User: The target is the effector component of propane 2-monooxygenase, from the Terrabacteria group.

Target sequence: MSSMQFGAATEFSNKCGVTLMNTPIGRVVAEVMGAKEGVELTEYPSMIRVDGVKLLSFDYDELTEALGEEFDGSIFEEISSTHYGRMVHLDDKTMLFASPEDAAEYIGFDLTAK

Starting minibinder: GPPPGIHSMETVAIQAKSEEELRKIFEYFKKNFSKELIKKNLEIILQLAKEIPNYPISKENVRVLKEILKEL

Modelled complex:
Amino acid sequence: MSSMQFGAATEFSNKCGVTLMNTPIGRVVAEVMGAKEGVELTEYPSMIRVDGVKLLSFDYDELTEALGEEFDGSIFEEISSTHYGRMVHLDDKTMLFASPEDAAEYIGFDLTAK
Amino acid sequence: GPPPGIHSMETVAIQAKSEEELRKIFEYFKKNFSKELIKKNLEIILQLAKEIPNYPISKENVRVLKEILKEL
Repeated sequence: MSSMQFGAATEFSNKCGVTLMNTPIGRVVAEVMGAKEGVELTEYPSMIRVDGVKLLSFDYDELTEALGEEFDGSIFEEISSTHYGRMVHLDDKTMLFASPEDAAEYIGFDLTAK
Repeated sequence: GPPPGIHSMETVAIQAKSEEELRKIFEYFKKNFSKELIKKNLEIILQLAKEIPNYPISKENVRVLKEILKEL
């Protein structure tokens, strides 16, 4: 007997997303990411949701230039909260993959991996 | 790699395949994080599930998360 999900269109998720604080720094990050292909922003009073397709790449040099002061992984962790996807923290960027398989080649370089 | 952090709660809530799996995952969170921090993040997830069109969480997982929240 079919389930409700069998009888309804269920999209396989190739989405990923992260929730940012709705502060001046968070808004700069969201603005930079929102200009990229496939990225959608949803704004709430206290937070901004950033959703992407397959990969969100938060490049620290790009964000530093947009912000006008240094942006690094410590700042990213400070302004971010819940996320959907496999997050990988590198020296020069944070990447958020929709698929764990796509993240696999970066896991050895993840600053939070042991 | 490292064990799941509090901010990965959304990912595991979406990906859990059964009530049993989801409750096992939340027993891990209760062991490693304060009730207040778990509650805060769980409430954000439930808000996202309510507000974002086509949010990729099953109705079953939402029901279980609401029950877990009441038990905290």

All structures and binding effects here are computed predictions, so experiments might show something different.

True or false: the E10N/L48E variant and the starting binder bind about equally.

Expert: False; predicted binding is worse, so the starting binder remains the parent. In helix 1, its Glu10 forms a salt bridge with target Arg49 and hydrogen bonds with target Thr82 and the His83 backbone. Its Leu48, in helix 3, rests against the same arginine. The variant has no reliable pose, and neither substitution can be blamed alone.

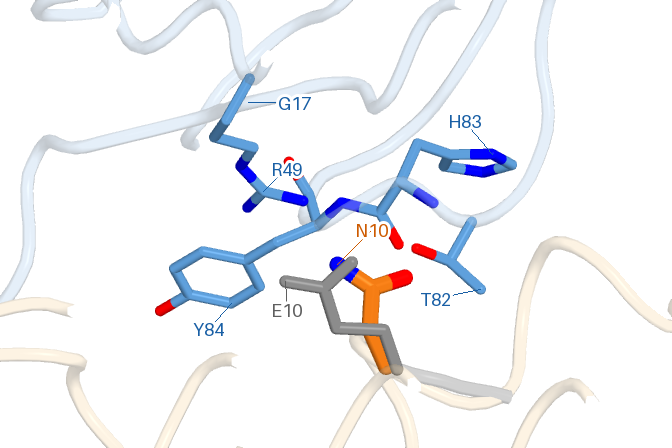
E10N overlaid on the parent's pose, with the old side chain gray, the new one orange, and target residues including Arg49 and Thr82 blue. Dashes in these pictures mark polar contacts in a single prediction; a bond that most other predictions lack is treated as absent in the text.

User: Would H7S disrupt binding?

Expert: No, it enhances predicted binding and becomes the parent. In helix 1, serine gives up histidine's packing against target Ser81 but keeps the backbone hydrogen bonds to target His83 and adds one from its side chain. A small hydroxyl group may suit a spot where the backbones meet.

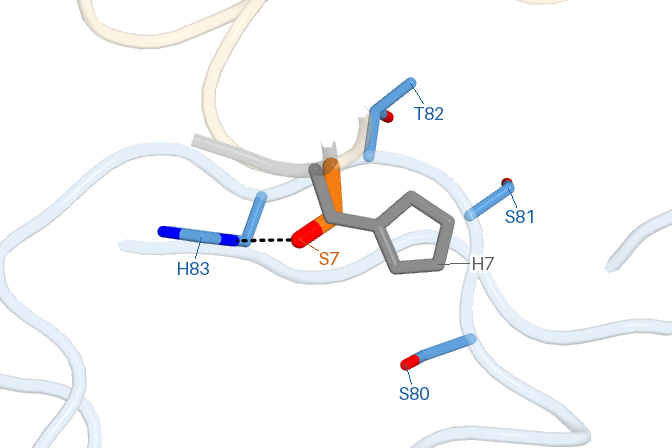
H7S beside target Ser81, Thr82 and His83.

User: Does I14P strengthen the binder's hold?

Expert: No, modelled binding gets far weaker. The binder's Ile14, in helix 1, lies against target Tyr84, while the proline variant cannot be placed with confidence. Proline lacks a backbone amide hydrogen and probably distorts the helix.

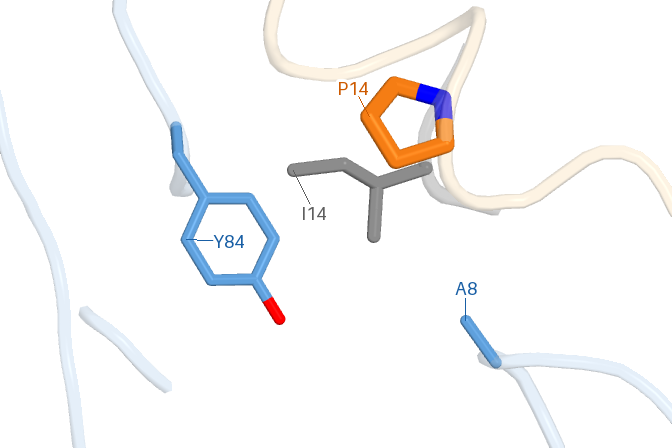
I14P overlaid on the parent's pose, near target Ala8 and Tyr84.

User: Identify the impact of I14K on binding strength.

Expert: Predicted strength drops sharply. No dependable pose emerges, but a flexible, charged lysine is plausibly a poor replacement for isoleucine against the aromatic ring of target Tyr84.

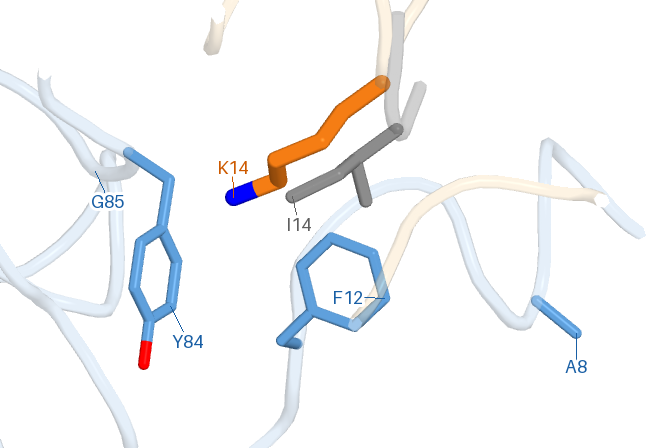
I14K near target Phe12 and Tyr84.

User: What would you anticipate from I14L/L48Q?

Expert: A decline in predicted binding. Leucine reshapes the side chain facing target Tyr84, and glutamine makes the one facing target Arg49 polar. Their new contacts are uncertain, and their effects cannot be separated.

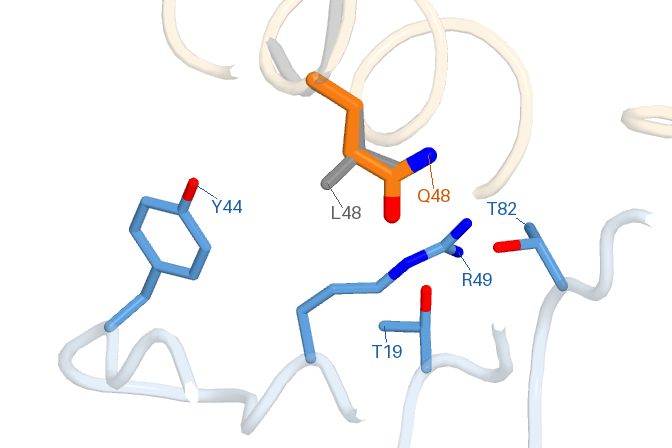
L48Q overlaid on the parent's pose, near target Tyr44 and Arg49.

User: Is I14M better, worse or a tie?

Expert: Worse, by prediction, with no settled pose. The loss is milder than with lysine or proline, suggesting that hydrophobicity helps beside target Tyr84 but that isoleucine's branched shape matters too.

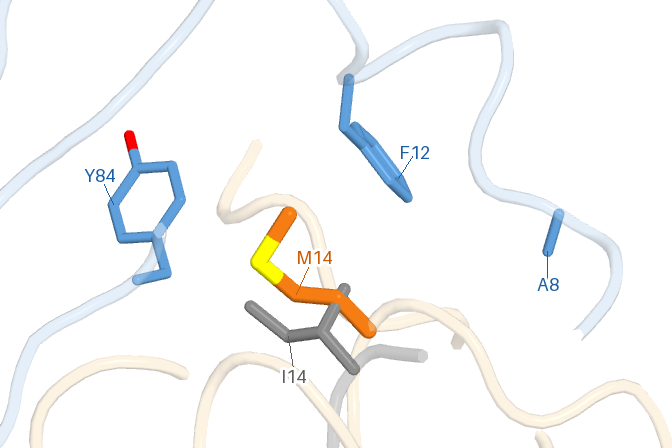
I14M near target Ala8, Phe12 and Tyr84.

User: The E10Y/L48S variant and the parent bind about equally. True or false?

Expert: False; it is predicted to bind far worse, and its placement is unclear. Tyrosine cannot reproduce glutamate's salt bridge to target Arg49, and serine offers that arginine less packing surface than leucine. Either loss could contribute.

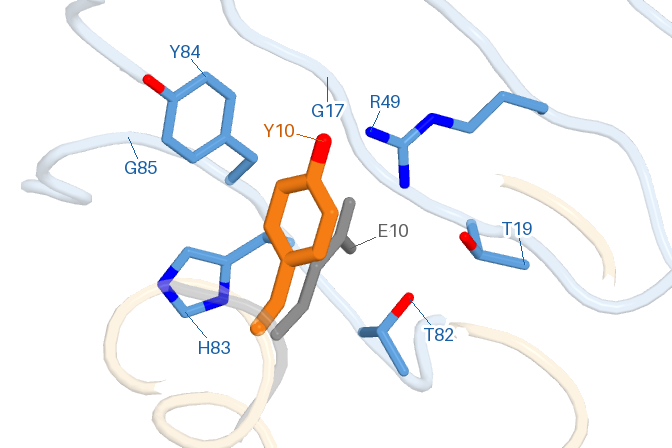
E10Y overlaid on the parent's pose, near target Arg49, Thr82 and Tyr84.

User: Would L48V disrupt binding?

Expert: Yes, computed binding weakens. Valine is still hydrophobic but may be too short to reach target Arg49 as leucine does, though there is no trustworthy pose to confirm this.

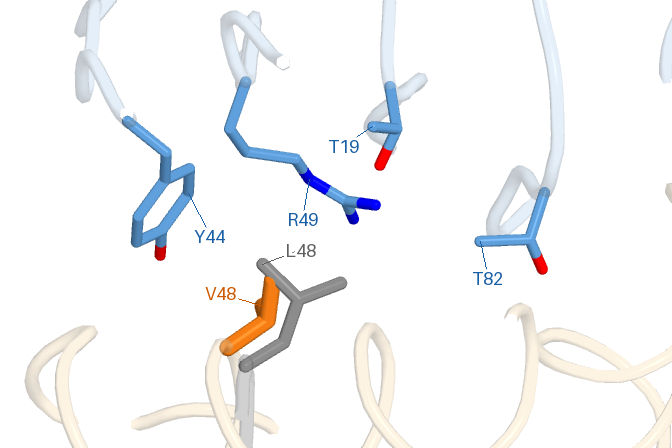
L48V near target Tyr44 and Arg49.

User: Does S7Q tighten the hold on the target?

Expert: No, predicted binding gets much weaker. The parent's Ser7 hydrogen-bonds to target His83 through both backbone and side chain, whereas glutamine's contacts are unresolved. Its long, flexible amide may fit that geometry poorly. Size alone is an incomplete explanation, since histidine also makes the backbone bonds.

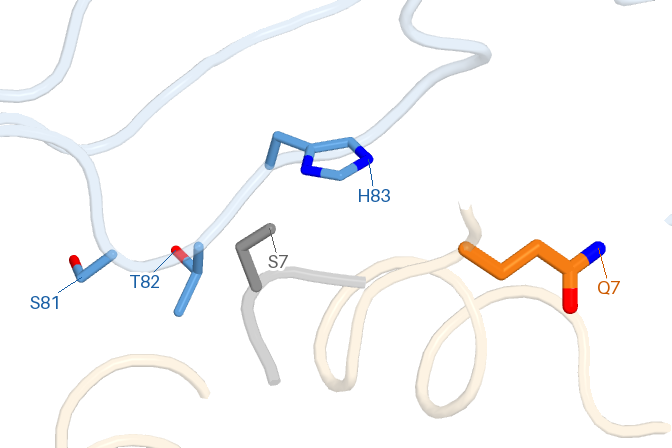
S7Q overlaid on the parent's pose, near target Ser81, Thr82 and His83.

User: How does I44G affect binding strength?

Expert: Predicted strength is about the same, and the parent stays. The binder's Ile44, in helix 3, packs against target Thr19, Met47 and Thr82, while glycine only grazes target Ser81 and Thr82. The binder shifts, and its Ser7 and Glu10 lose some hydrogen bonds. Its Lys40 gains others to the target backbone at Glu77 and Ser80, which may compensate.

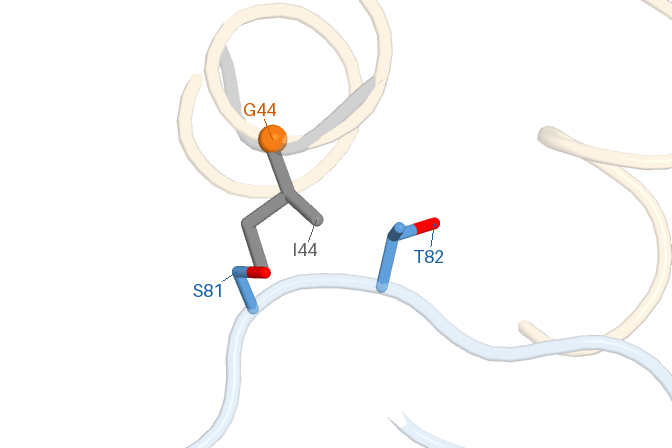
I44G near target Ser81 and Thr82, with the parent overlaid on the new pose.

User: What would you expect from E10H?

Expert: A steep decline in modelled binding, with no clear pose. This substitution isolates binder position 10, and suggests that glutamate's negative charge beside target Arg49, along with its hydrogen bonds, is hard to replace.

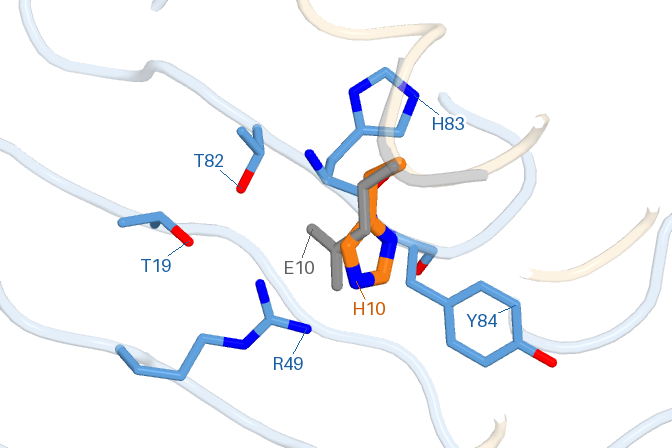
E10H overlaid on the parent's pose, near target Arg49, Thr82 and His83.

User: Tag S7N/E51V as better, worse or a tie.

Expert: Worse, as modelled. Asparagine replaces the hydroxyl that bonds to target His83, and valine, in helix 3, cannot make glutamate's hydrogen bond to target Tyr44. The new arrangement is uncertain, and either substitution may be responsible.

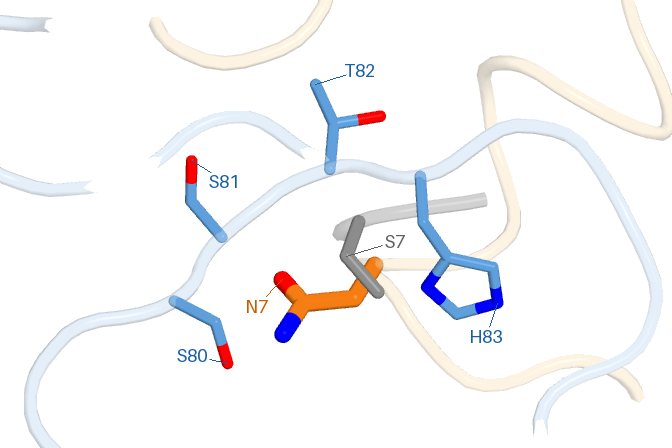
S7N near target Ser81, Thr82 and His83.

User: True or false: N41K leaves binding about equal to the parent's.

Expert: False; it is predicted to bind better, and joins H7S in the new parent. In helix 3, lysine keeps asparagine's packing against target Thr82 and adds a hydrogen bond to the backbone of target Ser81. Its longer reach may explain the gain, even though binder Ser7 loses a bond to target His83.

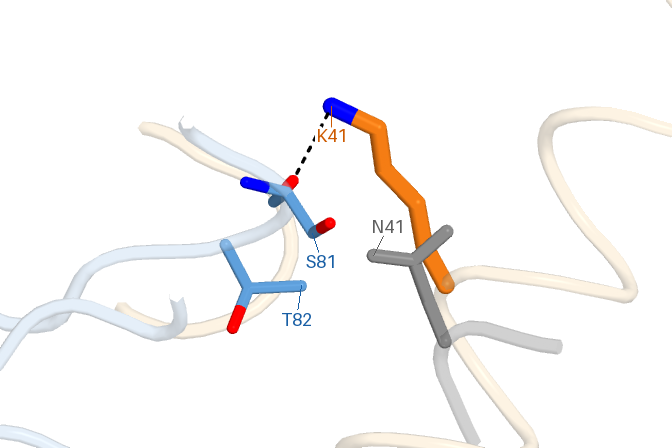
N41K beside target Ser81 and Thr82.

User: Would S8E/E51D disrupt binding?

Expert: No, it greatly enhances predicted binding, and both substitutions carry forward. The binder's Glu51 only brushes target Tyr44 in the parent, whereas the shorter Asp51 hydrogen-bonds to it and packs against it. In helix 1, binder Ser8 contacts target His83 and bonds to its backbone, while Glu8 hardly meets it.

The pose also shifts: binder Gln47 moves from target Met47 to Tyr44, binder Ile52 reaches target Thr42, and binder Lys41 switches to the side chain of target Ser81. A closer fit around the tyrosine may explain the gain, but neither substitution earns the credit alone.

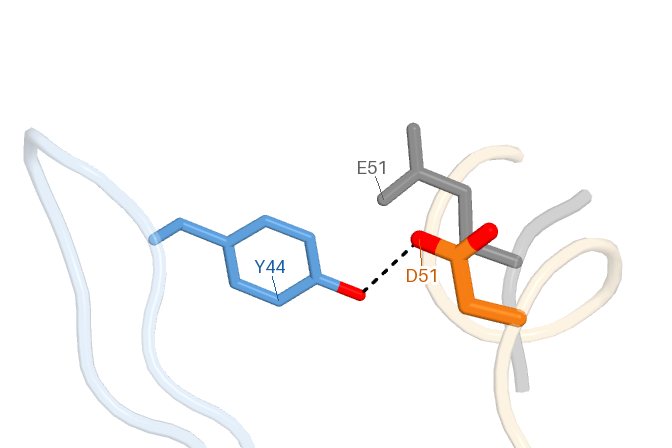
E51D beside target Tyr44.

User: Does L37E strengthen binding?

Expert: No, predicted binding gets weaker. Neither leucine nor glutamate at this helix 3 position touches the target consistently, so the contacts do not explain the result.

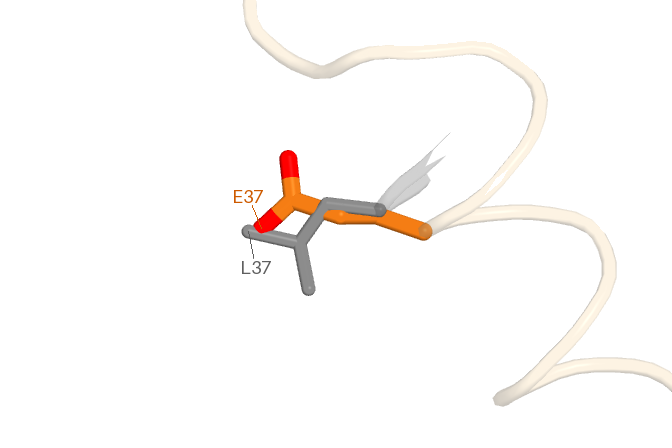
L37E, with no target residue close enough to draw.

User: Identify the impact of E10H on the current parent.

Expert: Computed binding strength again falls sharply, without a credible pose. The parent's Glu10 still pairs with target Arg49 and bonds to target Thr82 and His83, and the gains elsewhere apparently cannot replace that network.

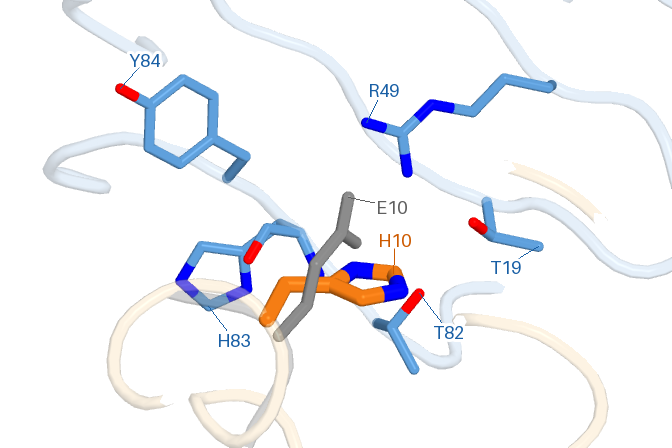
E10H overlaid on the current parent's pose, near target Arg49, His83 and Tyr84.

User: What outcome would you anticipate for K41I?

Expert: A decline in predicted binding. Isoleucine still lies against target Thr82 but cannot make lysine's hydrogen bond to target Ser81, and binder Asp51 loses its packing on target Tyr44. New contacts, including binder Val64 against target Phe6, seem insufficient to offset this.

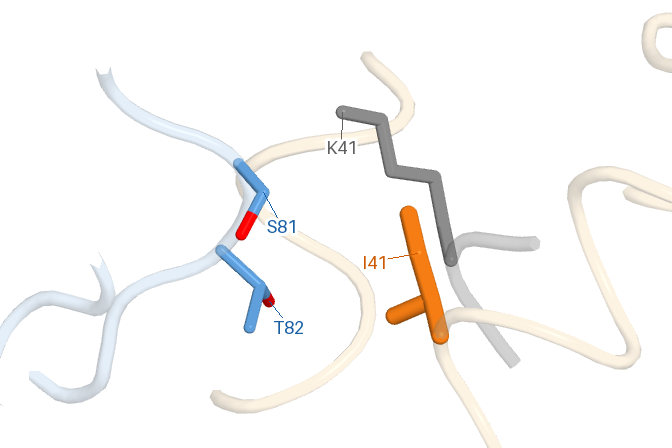
K41I beside target Ser81 and Thr82.

User: Which design is best overall, and what does this target want from a binder?

Expert: The best carries H7S/S8E/N41K/E51D and is predicted to bind far better than the start, with a confidently modelled interface.

Final sequence: GPPPGISEMETVAIQAKSEEELRKIFEYFKKNFSKELIKKKLEIILQLAKDIPNYPISKENVRVLKEILKEL

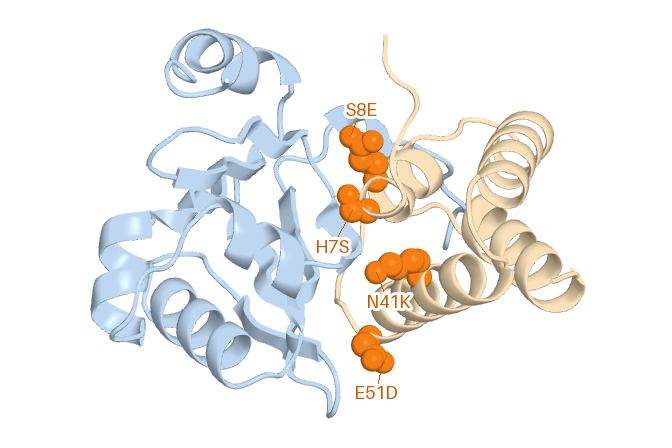
The final complex, with the target pale blue, the binder pale orange, and side chains that differ from the start as orange spheres.

The predictions favor a binder whose helix 1 lies along target residues Thr82 to Gly85. That means serine at binder position 7 beside target His83, glutamate at 10 paired with target Arg49, and isoleucine at 14 against target Tyr84. The binder's Thr11, never varied, adds hydrogen bonds to the target backbone.

On helix 3, they favor lysine at 41 to reach target Ser81 and leucine at 48 against target Arg49. Aspartate at 51 engages target Tyr44, though its benefit appears only in a variant that also has glutamate at 8. Position 44 tolerates glycine, with a shifted pose.

The predictions argue against removing the acid at 10, putting glutamine at 7, or using proline, lysine or methionine at 14. They also disfavor glutamate at 37, isoleucine at 41 and the shorter valine at 48.